The target was the N-terminal cyclin domain of the G2/mitotic-specific cyclin cdc13 from Schizosaccharomyces pombe.

Target sequence: DIFEYLNELEIETMPSPTYMDRQKELAWKMRGILTDWLIEVHSRFRLLPETLFLAVNIIDRFLSLRVCSLNKLQLVGIAALFIASKYEEVMCPSVQNFVYMADGGYDEEEILQAERYILRVLEFNLA

Starting minibinder sequence: QTILDILEESDDTDEGFREAKRLIRRIVGPRSSSIYKEALRLALMYLFAKEIGDEEEMEETKEKMKALIKRLEALQ

Here is the predicted structure of the unmutated complex.
């Protein structure tokens, strides 16, 4: 029945607590740097705390499932925050706002492609 | 207006999702985050499938959304 399915979905959205062991280029320090930057973006856009928490969860779950190069880590962070904003916010900032915060690091197409890829990896199962 | 009408009539993924989200919140209310989240998941899946023209995924997602809506209506 639907209640058993929904309970199982919540369990499926928990990240691996040891995923960094399987990453080739990343360490917990780099995740810390990313999350510090995301806090600044979150503050700039005046997003809800729930949005930041969901974004971090998306990042951790994605990194639990895929090896990520260091030069793509910020893109993963930006896309995760964009996805989380669509879920949690009444009015999500436009993708152009995220391009601006990337300050030349990634364009709109790259952010949208990362969004789609991350959602596919997570099978659209968001916490 | 139904959630499916919004999804099928949408020309823009972001705007369609925003409108669908508003209606889903009104219908589901504060009762269950799991039902709300599943409806949002299906809505976003449908809109992304529509954007790339994946008709098989659109139909599968649409049927899952119909089932969820019927179960929600039965609880009311």
């Amino acid at each position: 029945d639907i209640f058993e399915y929904l309970n199982e979905l919540e369990i499926e959205t928990m990240p691996s607590p040891t995923y960094m062991d399987r990453q080739k280029e990343l360490a917990w320090k780099m995740r810390g740097i990313l999350t510090d930057w995301l806090i600044e973006v979150h503050s700039r856009f005046r997003l809800l705390p729930e949005t930041l928490f969901l974004a971090v969860n998306i990042i951790d779950r994605f990194l639990s499932l895929r090896v990520c190069s260091l030069n793509k880590l910020q893109l993963v962070g930006i896309a995760a925050l964009f996805i989380a904003s669509k879920y949690e916010e009444v009015m999500c900032p436009s993708v152009q706002n995220f391009v601006y915060m990337a300050d030349g690091g990634y364009d709109e197409e790259e952010i949208l492609q990362a969004e789609r890829y991350i959602l596919r990896v997570l099978e659209f199962n968001l916490a | 207006q139904t959630i499916l009408d919004i999804l099928e009539e949408s020309d823009d993924t972001d705007e369609g999702f925003r409108e669908a989200k508003r209606l889903i919140r009104r219908i589901v209310g504060p009762r269950s985050s799991s039902i709300y989240k599943e409806a949002l998941r299906l809505a976003l899946m449908y809109l992304f499938a529509k954007e790339i023209g994946d008709e098989e995924e659109m139909e599968e997602t649409k049927e899952k959304m119909k089932a969820l809506i019927k179960r929600l209506e039965a609880l009311q």

All structures and binding outcomes described here were predicted by computation, and none was measured in an experiment.

## Variant 1: M45F/R71Y

M45F/R71Y put aromatic side chains into binder helices 3 and 4, and the variant ranked worse than the starting design. Neither design could be placed reliably on the target, so no contact could explain the loss. The starting design remained the parent, the sequence on which the next variant was built and against which it was judged.

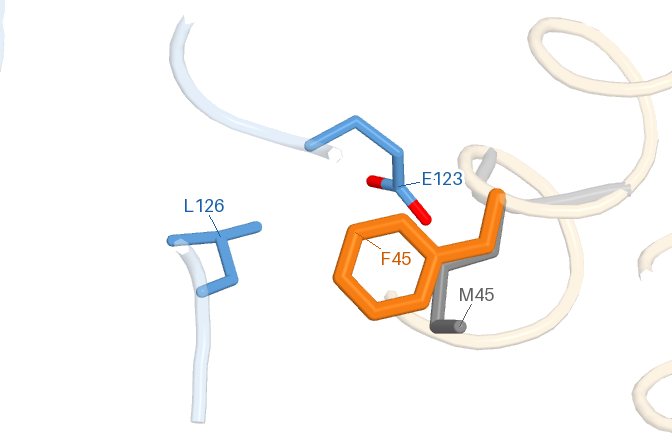
M45F near target Glu123 and Leu126, with the old binder laid onto the new pose, the old side chain in gray, the new one in orange and target residues in blue. Dashes in these pictures mark polar contacts in a single prediction; some don't hold up in repeat predictions, and the text doesn't count them.

## Variant 2: S34R

With S34R in binder helix 3, predicted binding stayed about the same. Trading a small hydroxyl side chain for a long, positively charged one left the binder's position on the target uncertain, and the substitution was not kept.

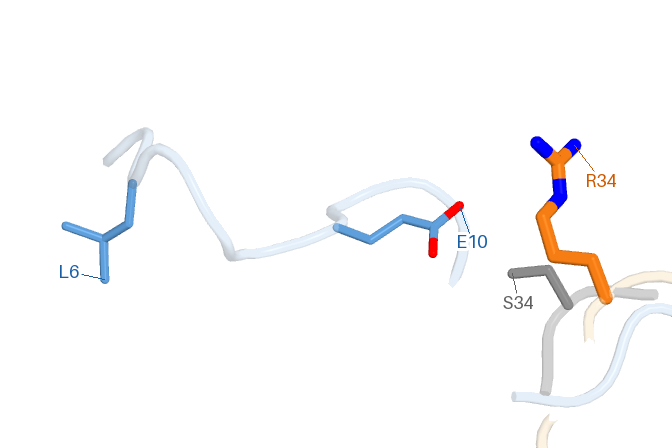
S34R on the binder, shown with target Leu6 and Glu10.

## Variant 3: E38W/F48Q

The helix 3 pair E38W/F48Q gave a predicted loss. It replaced an acid with a bulky aromatic group at one position and an aromatic ring with a polar amide at the other. There was still no dependable model of the complex, and the effects of the two substitutions could not be separated. Both were dropped.

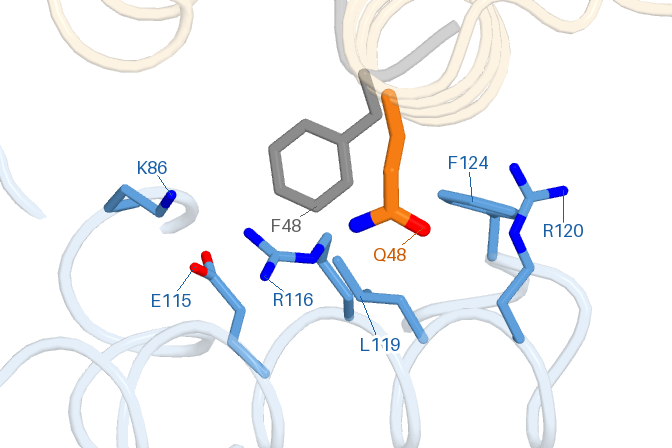
F48Q on the binder, with target Lys86, Glu115, Arg116, Leu119, Arg120 and Phe124.

## Variant 4: I52E

I52E, also in helix 3, ranked better and became the parent. For the first time the binder took up a well-defined position, in which its Glu52 rested against target Arg116 and formed a salt bridge with target Arg120.

These arginines lay about one turn apart on a target helix, forming a positive patch that a carboxylate could complement and an isoleucine could not. That pairing probably helped settle the binder, although the old contacts of Ile52 were too uncertain for a direct comparison.

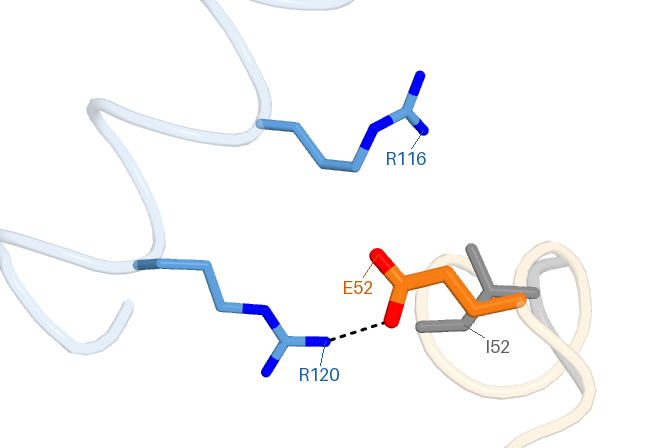
I52E on the binder, beside target Arg116 and Arg120.

## Variant 5: L40D/R41F

Predicted binding was far weaker with L40D/R41F in helix 3. In the parent, binder Leu40 lay against target Tyr87, while binder Arg41 hydrogen-bonded to the backbone of target Glu123 and touched target Phe124 and Asn125. The variant no longer docked convincingly and was discarded.

Aspartate brought charge to a hydrophobic contact, and a phenylalanine side chain could not donate arginine's hydrogen bond. Either change, or both, could have caused the loss.

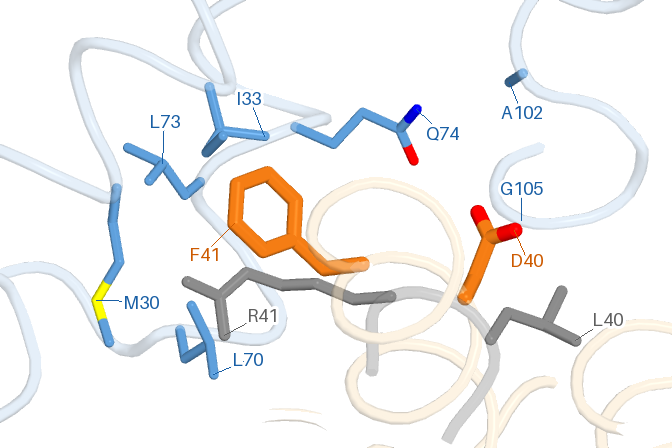
L40D/R41F, with the old binder laid onto the new pose and target Met30, Ile33, Leu70, Leu73 and Gln74 among the residues drawn.

## Variant 6: F17W

F17W enlarged an aromatic side chain in binder helix 2, and computed binding went down sharply. The parent's Phe17 had leaned on target Lys86, whose long aliphatic stem offered a surface for a ring. With tryptophan, no reliable binding arrangement emerged. The larger indole may not have fitted where the phenyl ring did, a reminder that even a swap between aromatics can be disruptive. Phe17 stayed in the binder.

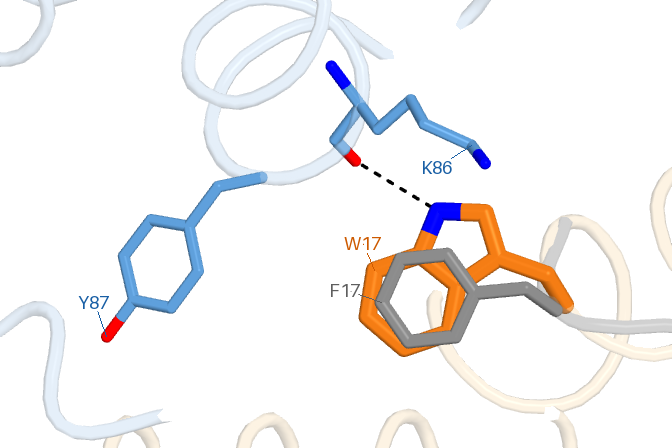
F17W on the binder, with target Lys86 and Tyr87.

## Variant 7: L40V

L40V, a single substitution in helix 3, ranked far worse and was not carried forward. Binder Leu40 had reached target Tyr87, whereas the valine variant had no well-defined position on the target.

Valine preserved hydrophobicity but was shorter and branched closer to the backbone, a shape less favorable in helices. Leucine's reach or its support of the helix therefore seemed to matter. The earlier loss with aspartate, another short side chain, fitted this reading.

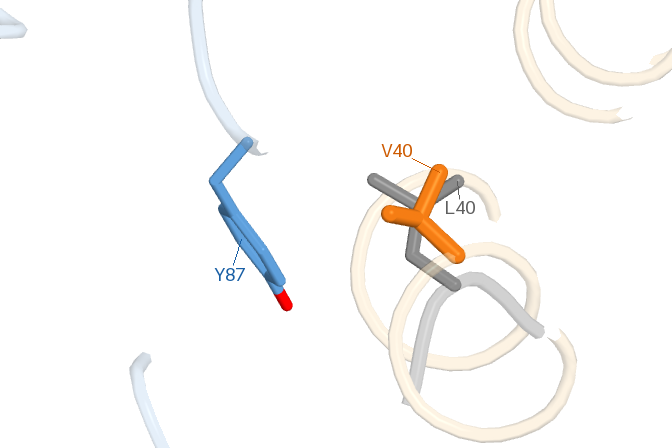
L40V on the binder, shown with target Tyr87.

## Variant 8: R41F/L44V

Combining R41F/L44V in helix 3 produced a large predicted loss, and the parent was retained. Binder Leu44 had nestled among target Tyr87, Leu119 and Phe124, one helical turn from binder Arg41 and its hydrogen bond to the target backbone. After the substitutions, the binder's placement became uncertain.

Shortening the leucine may have loosened this hydrophobic cluster. However, both variants containing R41F had fared very badly, and since neither R41F nor L44V was tried alone, the cause remained open.

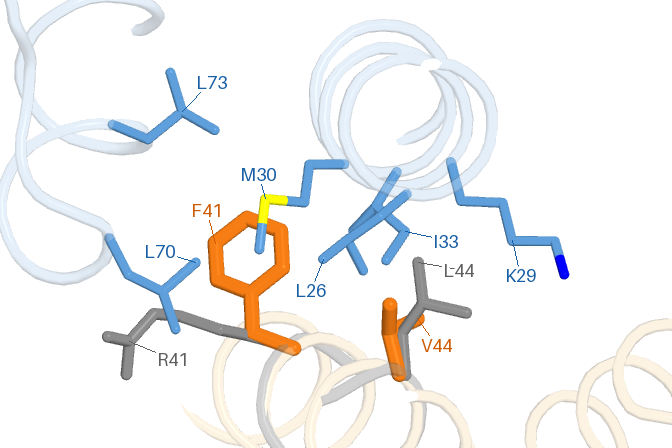
R41F/L44V, with the old binder laid onto the new pose, alongside target Leu26, Lys29, Met30, Ile33, Leu70 and Leu73.

## Variant 9: F48W

F48W in helix 3 weakened predicted binding. Binder Trp48 met the same target residues as Phe48 had: Glu115, Arg116, Leu119 and Phe124. The differences appeared elsewhere. Binder Arg25 gained a hydrogen bond to the backbone of target Glu88, binder Ser34 touched target Leu6, and binder Lys37 made a backbone hydrogen bond to target Tyr87.

Meanwhile, binder Phe17 lost contact with target Lys86, and binder Glu57 lost its salt bridge to target Arg120. The bigger ring may have shifted the binder, exchanging useful contacts for less useful ones. The substitution was dropped.

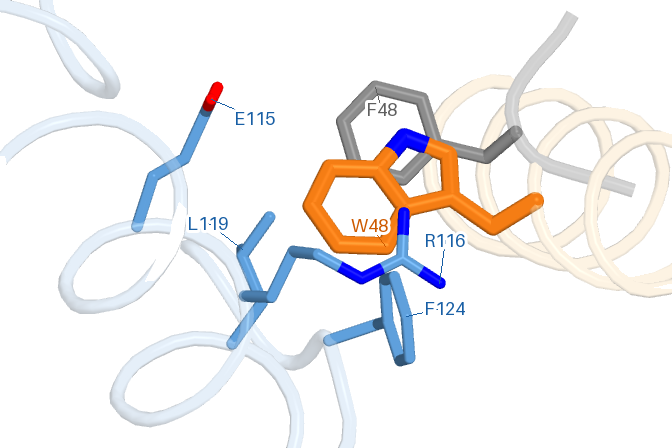
F48W on the binder, among target Glu115, Arg116, Leu119 and Phe124.

## Variant 10: D5E/F48V

Computed binding went up with D5E/F48V, and both substitutions entered the parent. Binder position 5, in helix 1, made no consistent target contact as either aspartate or glutamate. In helix 3, Val48 kept the contacts with target Arg116 and Phe124 but gave up those with target Glu115 and Leu119.

A smaller side chain could thus touch less of the target and still belong to a better-ranked design. Together with the tryptophan result, this suggested limited room at position 48, although a contribution from D5E could not be excluded.

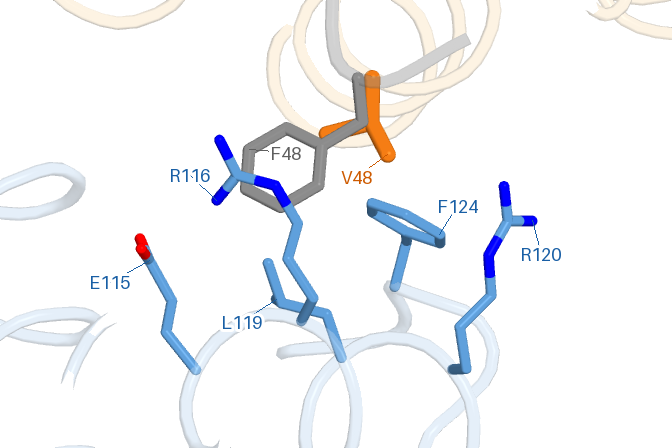
F48V on the binder, with target Glu115, Arg116, Leu119, Arg120 and Phe124.

## Variant 11: R18Q/R25Y

R18Q/R25Y replaced two arginines in binder helix 2 and brought a predicted gain. Binder Gln18 kept the arginine's contact with target Met91 and added a hydrogen bond to the backbone of target Val90. Binder Arg25 had only grazed target Glu88 and Val90, and Tyr25 merely brushed the latter. In a binder loop, Arg31 gained a hydrogen bond to the backbone of target Glu88.

Glutamine's amide was a plausible partner for exposed loop backbone, and removing positive charge may also have suited a site containing lysine and arginines. Neither substitution could be credited alone, and both were carried forward.

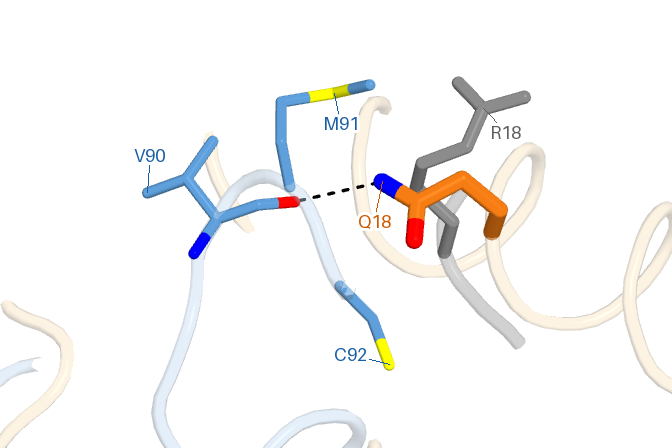
R18Q on the binder, beside target Val90, Met91 and Cys92.

## Variant 12: K37R/M45I

The variant carrying K37R/M45I in helix 3 ranked worse. Binder Lys37 had rested on target Tyr87. Arg37 instead formed a salt bridge with target Glu88 and lay against target Ala127, hydrogen-bonding to its backbone. Binder Ile45 touched target Phe124, as methionine had.

Elsewhere, binder Gln18 left target Val90 and Met91 for the backbone of target Lys86, binder Arg31 traded its bond to target Glu88 for a salt bridge with target Glu50, and binder Phe17 gained contact with target Tyr87. This rearrangement may have cost more than the new bonds returned, but the contacts gave no clear explanation. The parent was unchanged.

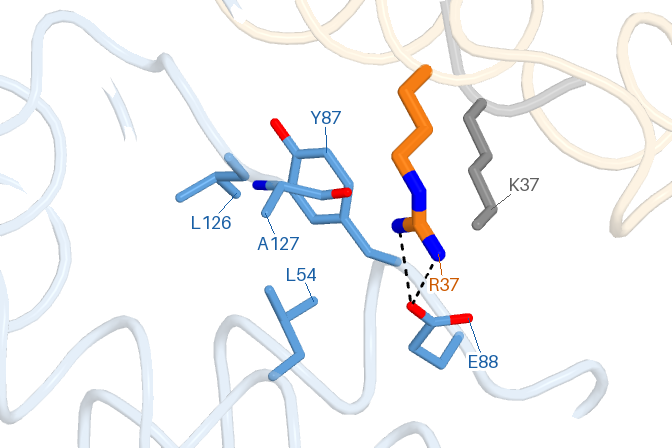
K37R on the binder, with target Leu54, Tyr87, Glu88, Leu126 and Ala127.

## Variant 13: L44Y/V48F

L44Y/V48F placed aromatic rings on successive turns of helix 3, and computed binding went down. Binder Tyr44 kept leucine's contacts with target Leu119 and Phe124, reached target Lys86 and Leu126, and hydrogen-bonded to target Glu115. Binder Phe48 regained target Glu115 and Leu119. Binder Glu38 and Arg41 also formed hydrogen bonds to target Tyr5, while binder Gln18 lost touch with target Met91.

The extra contacts did not translate into a better ranking. Crowding was a plausible reason, consistent with the earlier results at position 48, though the tyrosine's share was unknown. The parent kept Leu44 and Val48.

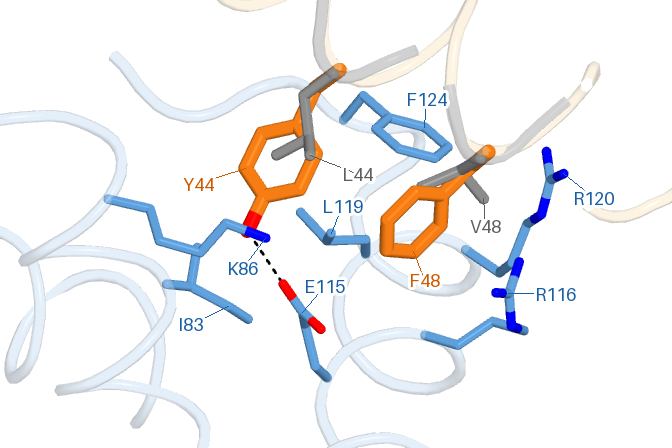
L44Y/V48F on the binder, with target Ile83, Lys86, Glu115, Arg116, Leu119, Arg120 and Phe124.

## Variant 14: D14E

With D14E in helix 2, predicted binding was stronger, and the substitution was kept. Binder Asp14 had formed a salt bridge with target Lys86 while sitting near the like charge of target Glu115. Glu14 retained both features, added a salt bridge to target Arg116 and settled against target Phe82 and Leu112.

The extra methylene apparently let the same charge reach both basic residues while supplying some nonpolar contact. The gain came even though binder Gln18 no longer touched target Met91.

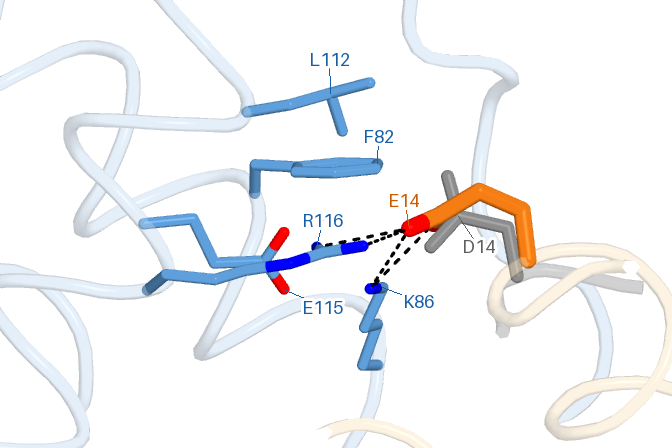
D14E on the binder, with target Phe82, Lys86, Leu112, Glu115 and Arg116.

## The final design and what the predictions favored

The best design overall carried D5E/D14E/R18Q/R25Y/F48V/I52E. It ranked far better than the start and had a confidently predicted interface.

Final minibinder sequence: QTILEILEESDDTEEGFQEAKRLIYRIVGPRSSSIYKEALRLALMYLVAKEEGDEEEMEETKEKMKALIKRLEALQ

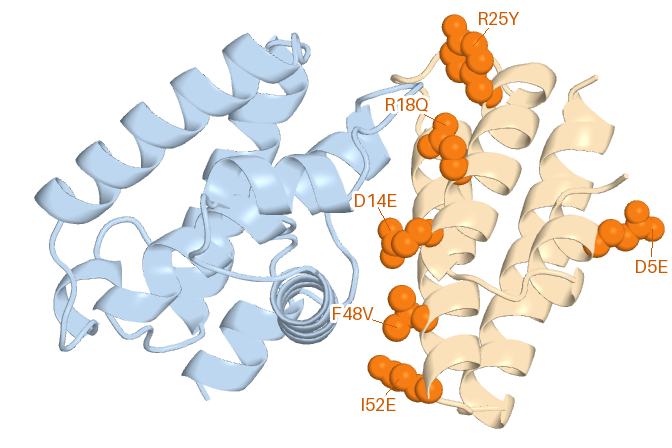
The whole final complex, with the target in pale blue, the binder in pale orange and the side chains that differ from the start as orange spheres.

The predictions favored glutamates facing the target's basic residues. Binder Glu14 paired with target Lys86 and Arg116, binder Glu51 with target Arg116, and binder Glu52 and Glu57 with target Arg120. The evidence was clearest at positions 14 and 52, where single substitutions gave predicted gains.

Beside these charges, the preferred binder offered moderately sized hydrophobic side chains along helix 3: Leu40 against target Tyr87, and Leu44, Met45 and Val48 around target Phe124, which binder Arg41 also touched. From helix 2, Phe17 rested on target Lys86 and Tyr25 on target Val90. Binder Lys21 supplied hydrogen bonds to the target backbone at Lys86 and Glu89, and binder Arg31 did so at Glu88, though neither donor was varied.

The predictions argued most directly against tryptophan at binder positions 17 and 48 and against shortening Leu40. Paired substitutions also cautioned, less conclusively, against replacing binder Lys37, Arg41, Leu44 or Met45. Overall, they favored complementary charge with enough reach, and a snug hydrophobic fit over added bulk.